# Substitutions in a minibinder against a Synergistota CheC domain protein

A phenylalanine on a β-strand was the most distinctive residue of the binding site on the target, a CheC domain protein from Synergistota. All structures and outcomes described here were computed, and none was tested experimentally.

Target sequence: MKDLKLLSVMVQAFAVSTVKVSKSLGLSIKVDKGAIAPGIKSKTACAAALIGVIGEDFKGSVSLLIDNEAFNYIIKVMSGGMISNPSPDDPISMSALGELTNMICGSALQELSKSYSKHVDTTPPQMFSGENLKSVPSESPDIKYYTIPMSCDPEGGRLYLVLGFR

Starting binder, 74 residues: MIRVRYGDLEIIFKRKKDKDSDKDEVYIIVKRDGLTPLFIIEVKKSVTLDDVVEKFLGISLDNVPPGYTIEESN

The two are predicted to dock like this:
């Protein structure tokens, strides 16, 4: 990504959209705006969802990484309490994580359209889990990364959006 | 290493053994349309790459769904 202004607009769009989507779902998620930073600054997670984002002037991915505490909170709320014990081994729990990520991404692209008129496509979300899961930078030096750290207040738990664009 | 292909998606699973730990790392390289996000998980030494692939993709390697190509190598 050579256009740092576009990257900044995208980071802002995703930060705004996380707040908007979380409110629409009854979730109490805060973006730590002062900790938004270049690079990959996530702590370890139990699960992630990955979406590819493809425009005429950029290609990249958005990953939502989530720890156990935030995963349990978010999946319970999104399911209306139907999932009382969320688990990364449960396909329904993981599908809900994918839907959250997809909603944030869709909202972010709508925000982006206010200042970027060209077409942008997304891929379906890919969900996965693991012990001490973390995202790491690709070997490709032309990919620029930003991390949007978030927390579930007062419930506890942390999530990270990791944006990587070229 | 295990390489999985499905449509435009290619995922590479590589084990990195850690002699100084009771766990190994598995590198997961997701390739789609020139994008290569990279993730790491920790696994107990008893966990196989097959186990990781099945959990990561939600598939059974004993009954691989249509459209998947699975390639194992050293």
């Amino acid at each position: 990504m050579k256009d740092l202004k576009l990257l900044s607009v995208m980071v802002q769009a995703f930060a705004v959209s996380t707040v908007k989507v979380s409110k629409s779902l009854g979730l109490s998620i805060k973006v730590d705006k002062g900790a938004i930073a270049p690079g990959i600054k996530s702590k370890t997670a139990c699960a992630a969802a990955l979406i590819g984002v493809i425009g005429e002037d950029f290609k990249g991915s958005v990953s939502l990484l989530i720890d156990n505490e935030a995963f349990n909170y978010i999946i319970k709320v999104m399911s209306g309490g139907m999932i009382s014990n969320p688990s990364p081994d449960d396909p329904i729990s993981m599908s809900a994580l994918g839907e959250l990520t997809n909603m944030i991404c869709g909202s972010a692209l709508q925000e982006l359209s206010k200042s970027y008129s060209k077409h942008v496509d997304t891929t379906p979300p890919q969900m996965f889990s693991g012990e001490n899961l973390k995202s790491v930078p690709s070997e490709s030096p032309d990919i620029k990364y930003y991390t949007i750290p978030m927390s579930c207040d007062p419930e506890g738990g942390r999530l990270y959006l990791v944006l990587g664009f070229r | 290493m295990i390489r999985v292909r499905y449509g435009d998606l290619e995922i590479i699973f590589k084990r990195k053994k850690d002699k100084d730990s009771d766990k190994d790392e598995v590198y997961i390289i997701v390739k789609r349309d020139g994008l290569t996000p990279l993730f790491i998980i920790e696994v107990k030494k008893s966990v196989t790459l097959d186990d990781v692939v099945e959990k990561f993709l939600g598939i059974s390697l004993d009954n691989v769904p249509p459209g998947y190509t699975i390639e194992e190598s050293n």

The binder's fourth strand paired with the backbone of target E131, K134 and V136, while binder F39 and F56 met the phenylalanine, target F128. Each candidate was made from, and compared with, the best design up to that point, termed the parent.

(1) E42D, in the fourth strand, outperformed the starting design in silico and was carried forward. Aspartate kept the backbone pairing with target E131 and the hydrogen bond and packing with target N132. Both it and binder K23 now also rested against E131, and binder F39 reached target L133, suggesting that the shorter side chain allowed a closer fit.

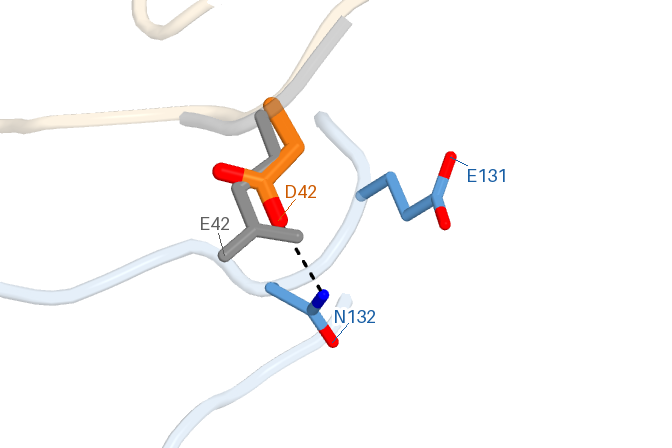
E42D beside target E131 and N132, with the old side chain in gray, the new one in orange and target residues in blue. These views use one predicted model apiece and draw its polar contacts as dashes; the text goes by what most predictions agree on, which may be fewer bonds.

(2) D33G with D42E underperformed the parent by a wide margin, and no reliable complex was predicted. In the parent, loop residue D33 had made a backbone hydrogen bond to target K59. Glycine may have loosened that loop while D42E undid the earlier gain, but the two effects were not separated.

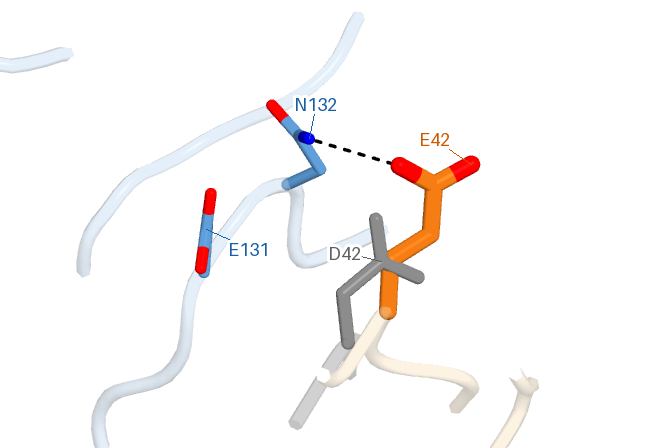
D42E with target E131 and N132.

(3) I41R, in the fourth strand, greatly underperformed in silico. Isoleucine had lain against target G130 and L133, whereas the arginine variant could not be placed with confidence. A long, charged side chain probably suited this nonpolar contact poorly.

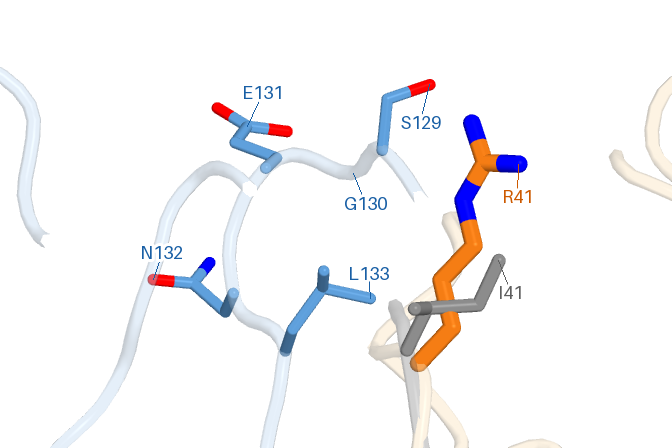
I41R alongside target residues S129 to L133.

(4) The F39L candidate fell far below the parent and had no dependable binding mode. From the fourth strand, phenylalanine had spanned target L50, S63, F128, L133 and S135. Leucine is also hydrophobic, so the ring's size and flat shape appeared to matter.

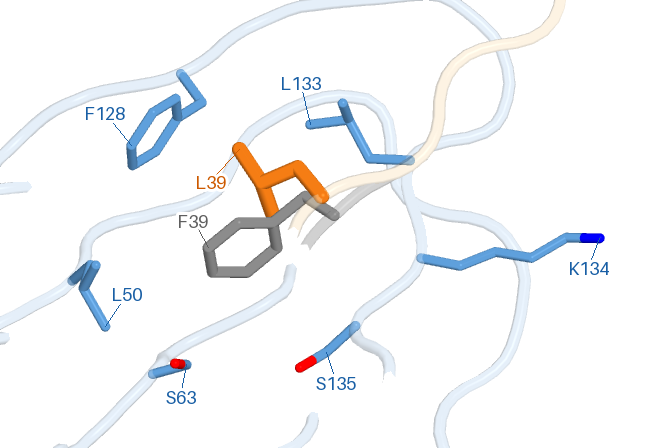
F39L among target L50, S63, F128, L133 and S135.

(5) G34D, in the loop before the fourth strand, underperformed in silico. Aspartate retained the backbone hydrogen bond to target R166 and added salt bridges with target K59 and R166, but binder D33 lost its backbone bond to K59. The charge pairs may not have repaid the cost of disturbing a loop shape that glycine adopted easily.

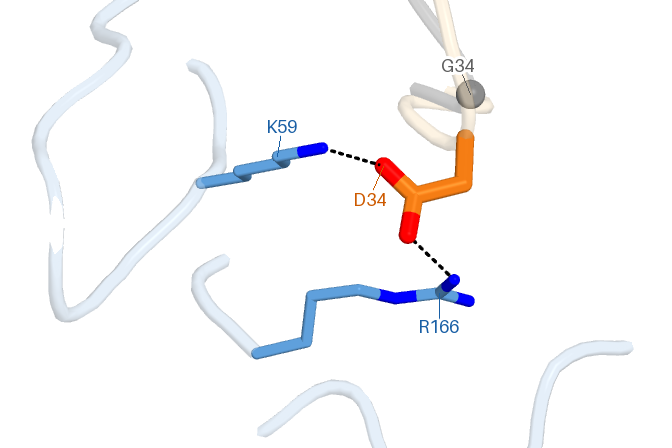
G34D with target K59 and R166.

(6) Together, R32N and D42S underperformed severely, leaving the binder's position uncertain. In the parent, third-strand R32 had touched and hydrogen-bonded to target T123, and D42 had engaged target E131 and N132. The shorter replacements may have weakened both regions, although neither could be blamed individually.

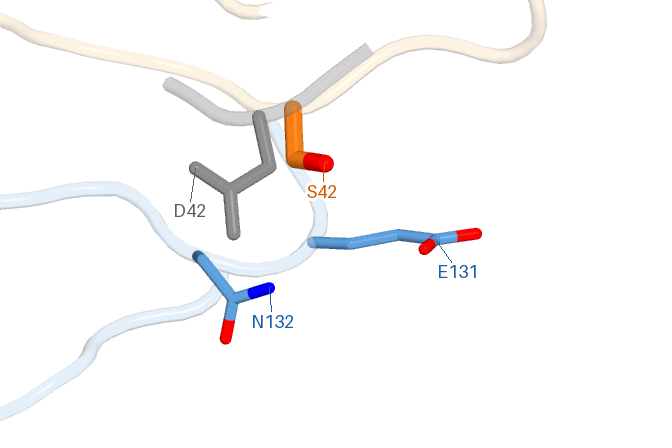
D42S near target E131 and N132.

(7) K55Q, in the binder's helix, underperformed the parent in silico. A salt bridge with target D89 gave way to a hydrogen bond with target S129, and binder F39 lost contact with target L133. The neutral amide was apparently an inadequate replacement for the positive charge.

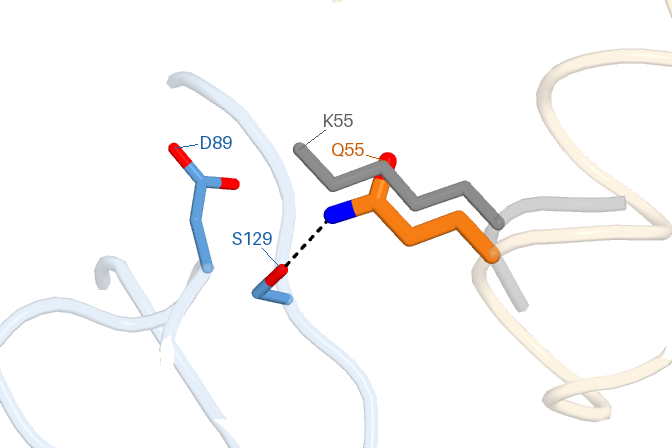
K55Q with target D89 and S129.

(8) P37N, in the fourth strand, outperformed the parent in silico by a large margin and was retained. Asparagine preserved the contact with target L50 and added a hydrogen bond to target S61, while binder T36 settled against target S138. Both the new bond and the removal of proline, which fits β-strands poorly, plausibly contributed.

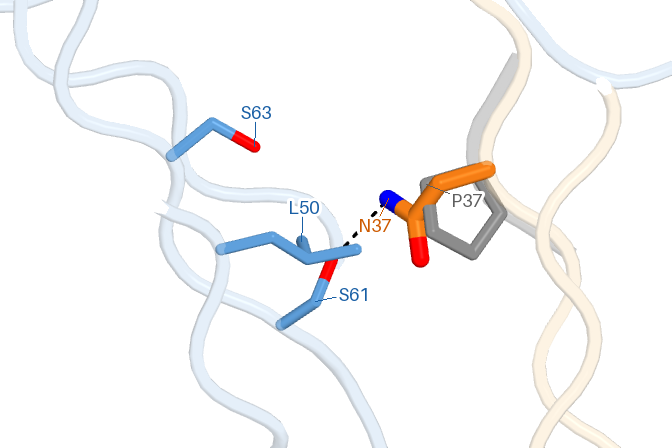
P37N beside target L50, S61 and S63.

(9) F39Y roughly matched the parent and was not kept. Tyrosine hydrogen-bonded to target S63 and stayed against target F128, L133 and S135, but lost target L50. Binder R32 also gave up a hydrogen bond to the backbone of target P124. With the aromatic ring preserved, gains and losses seemed to cancel.

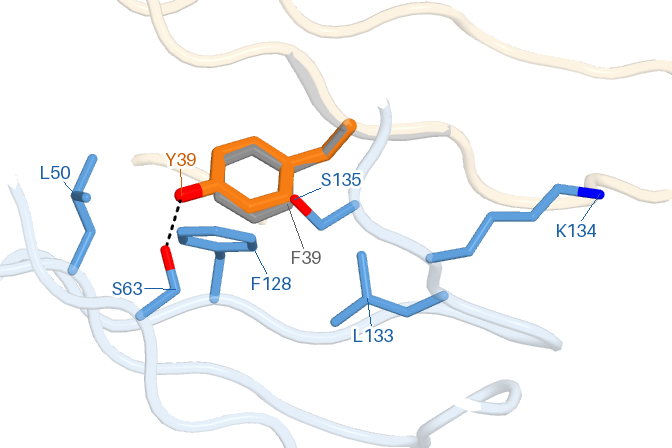
F39Y among target L50, S63, F128, L133 and S135.

(10) Combining N37M with F39N gave a candidate that markedly underperformed in silico, with no trustworthy interface. The substitutions removed both the amide that had bonded to target S61 and the ring that had covered target L50 and F128. Either loss could have been costly, given candidates 4 and 8.

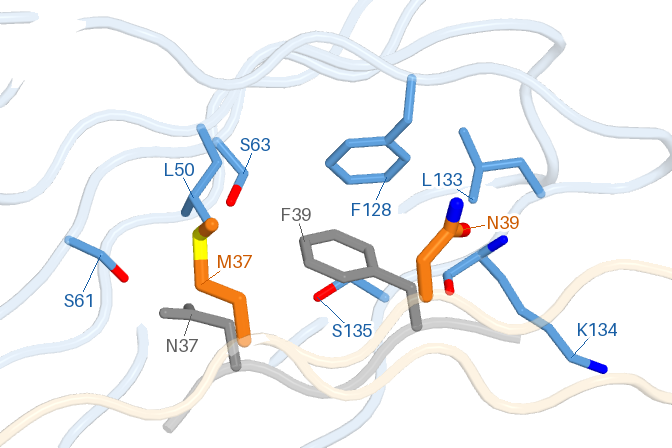
N37M and F39N overlaid on the parent's pose, with target L50, S61, S63 and F128.

(11) I41K underperformed the parent substantially. Lysine still reached target L133 but no longer target G130. Binder K23 lost its salt bridge and packing with target E131, and binder F39 drew away from target S63. New contacts from binder K55, F56 and L57 did not compensate. As with arginine, a positive charge seemed ill suited to this position.

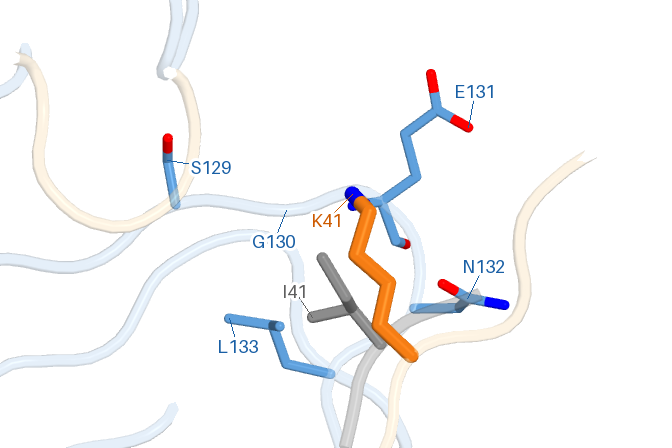
I41K alongside target residues S129 to L133.

(12) R32Y performed about as well as the parent, which was left unchanged. Tyrosine traded hydrogen bonds to target T123 and the P124 backbone for contact with target I54, while still touching T123. Binder D33 gained a salt bridge with target K59. The arginine's hydrogen bonds therefore appeared replaceable.

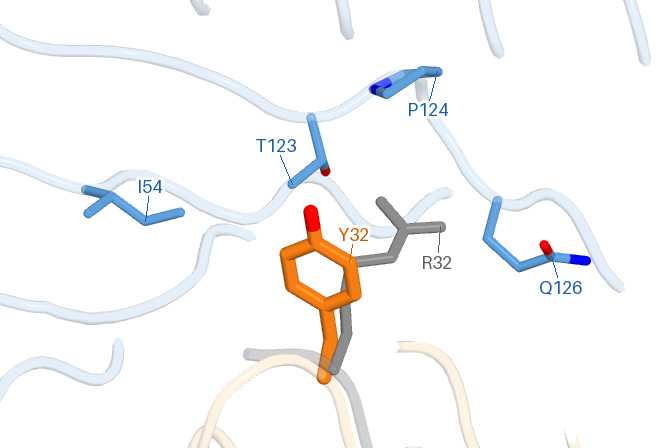
R32Y with target I54, T123, P124 and Q126.

(13) With I41Y, the design underperformed in silico. Tyrosine lay along target G130, E131 and N132 and bonded to the E131 backbone, but left target L133. Binder K23 and F39 again lost target E131 and S63, respectively, although binder V30 and K55 gained contacts. The bulky ring probably fitted less well than the compact isoleucine.

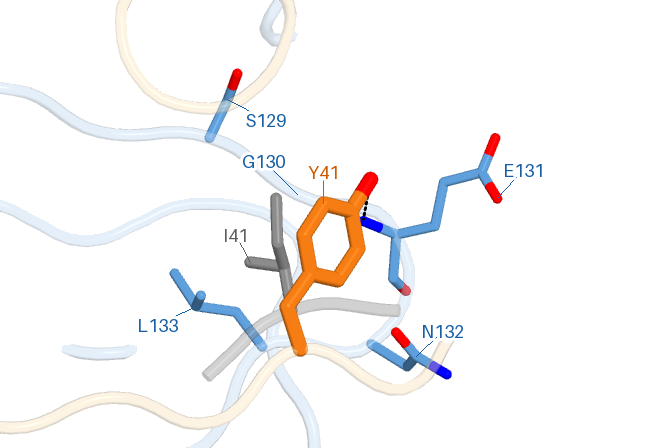
I41Y alongside target residues S129 to L133.

(14) L35I and L38I, both in the fourth strand, jointly outperformed the parent in silico and were carried forward. Binder I35 remained against target K59 and G60. Binder I38 kept the backbone pairing and packing with target V136 and extended to target S138. The preference of β-branched residues for strands may have helped, but neither substitution was tested alone.

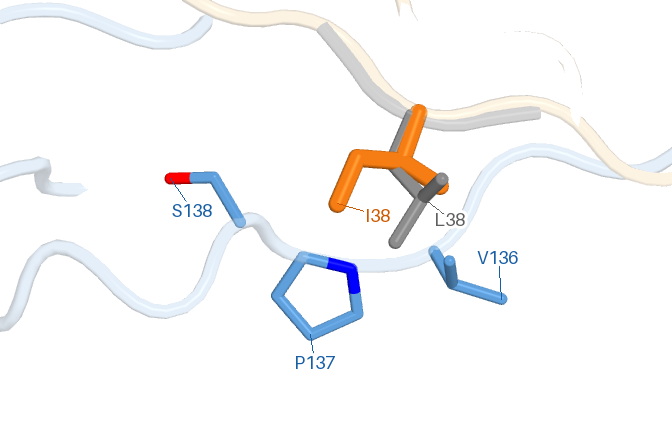
L38I beside target V136, P137 and S138.

(15) R32H was on a par with the parent and was not adopted. In this parent, arginine simply leaned on target T123, and histidine did the same. Like the tyrosine result, this suggested that packing mattered more here than a fixed positive charge.

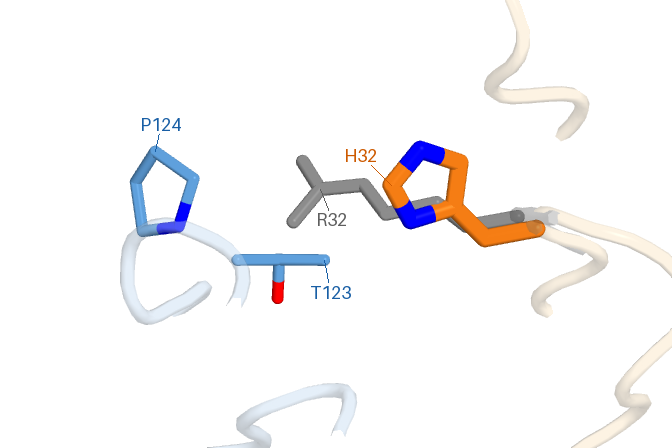
R32H with target T123 and P124.

(16) E25R, in the third strand, made little difference in silico, and glutamate was retained. The salt bridge with target K134 was replaced by a close approach of like charges, and binder I40 lost its packing against K134. These contacts did not explain the neutral outcome.

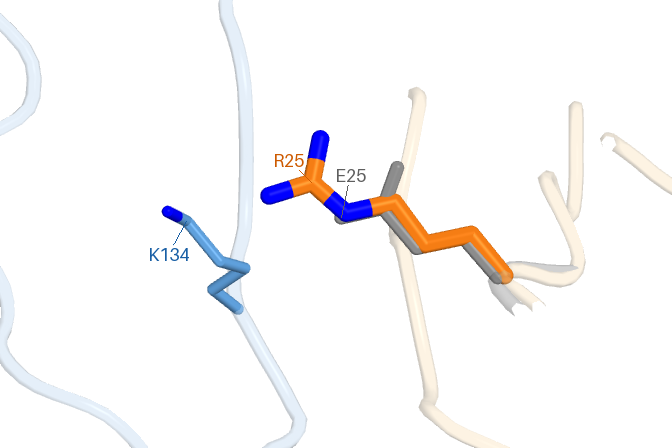
E25R near target K134.

(17) F56N, in the helix, outperformed the parent in silico and was kept. Phenylalanine had touched target Q126 and F128; asparagine kept the F128 contact and hydrogen-bonded to the backbone of target S129. Binder I11, I28 and V30 also closed in on target F128, so removing the ring may have let the binder's sheet approach it.

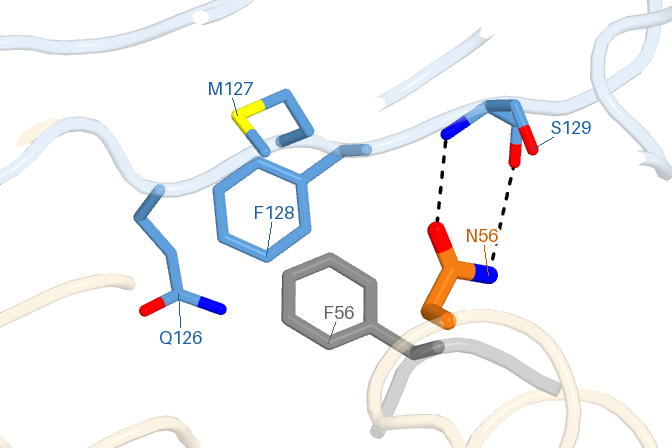
F56N beside target Q126, M127, F128 and S129.

The best design overall was candidate 17, which carried L35I, P37N, L38I, E42D and F56N. It far outperformed the starting design in silico, and its interface was predicted with confidence.

Final binder: MIRVRYGDLEIIFKRKKDKDSDKDEVYIIVKRDGITNIFIIDVKKSVTLDDVVEKNLGISLDNVPPGYTIEESN

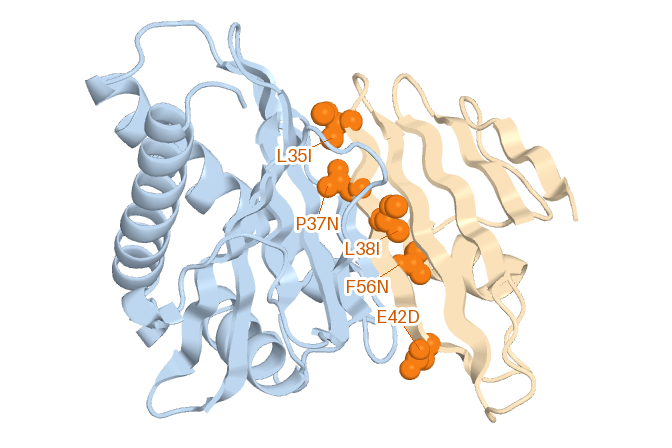
The final complex, with the target in pale blue, the binder in pale orange and side chains that differ from the start as orange spheres.

The predictions favored a binder whose fourth strand paired with the backbone of target V136, K134 and E131 through positions 38, 40 and 42. Along that strand, they preferred an aromatic ring at 39 against target F128, a compact hydrophobic side chain at 41 against target G130 and L133, and asparagine at 37 within reach of target S61. Aspartate was preferred to glutamate at 42, and isoleucines to leucines at 35 and 38 when changed together. In the helix, the predictions favored lysine at 55 opposite target D89 and a smaller, polar residue at 56, with nonpolar sheet residues gathered around target F128.

Binder position 32 tolerated other large side chains, and position 25 tolerated charge reversal. The choices to avoid, as modelled, were proline at 37, a nonaromatic residue at 39, a positive charge or bulky ring at 41, loss of the charge at 55, and aspartate in place of the loop glycine at 34.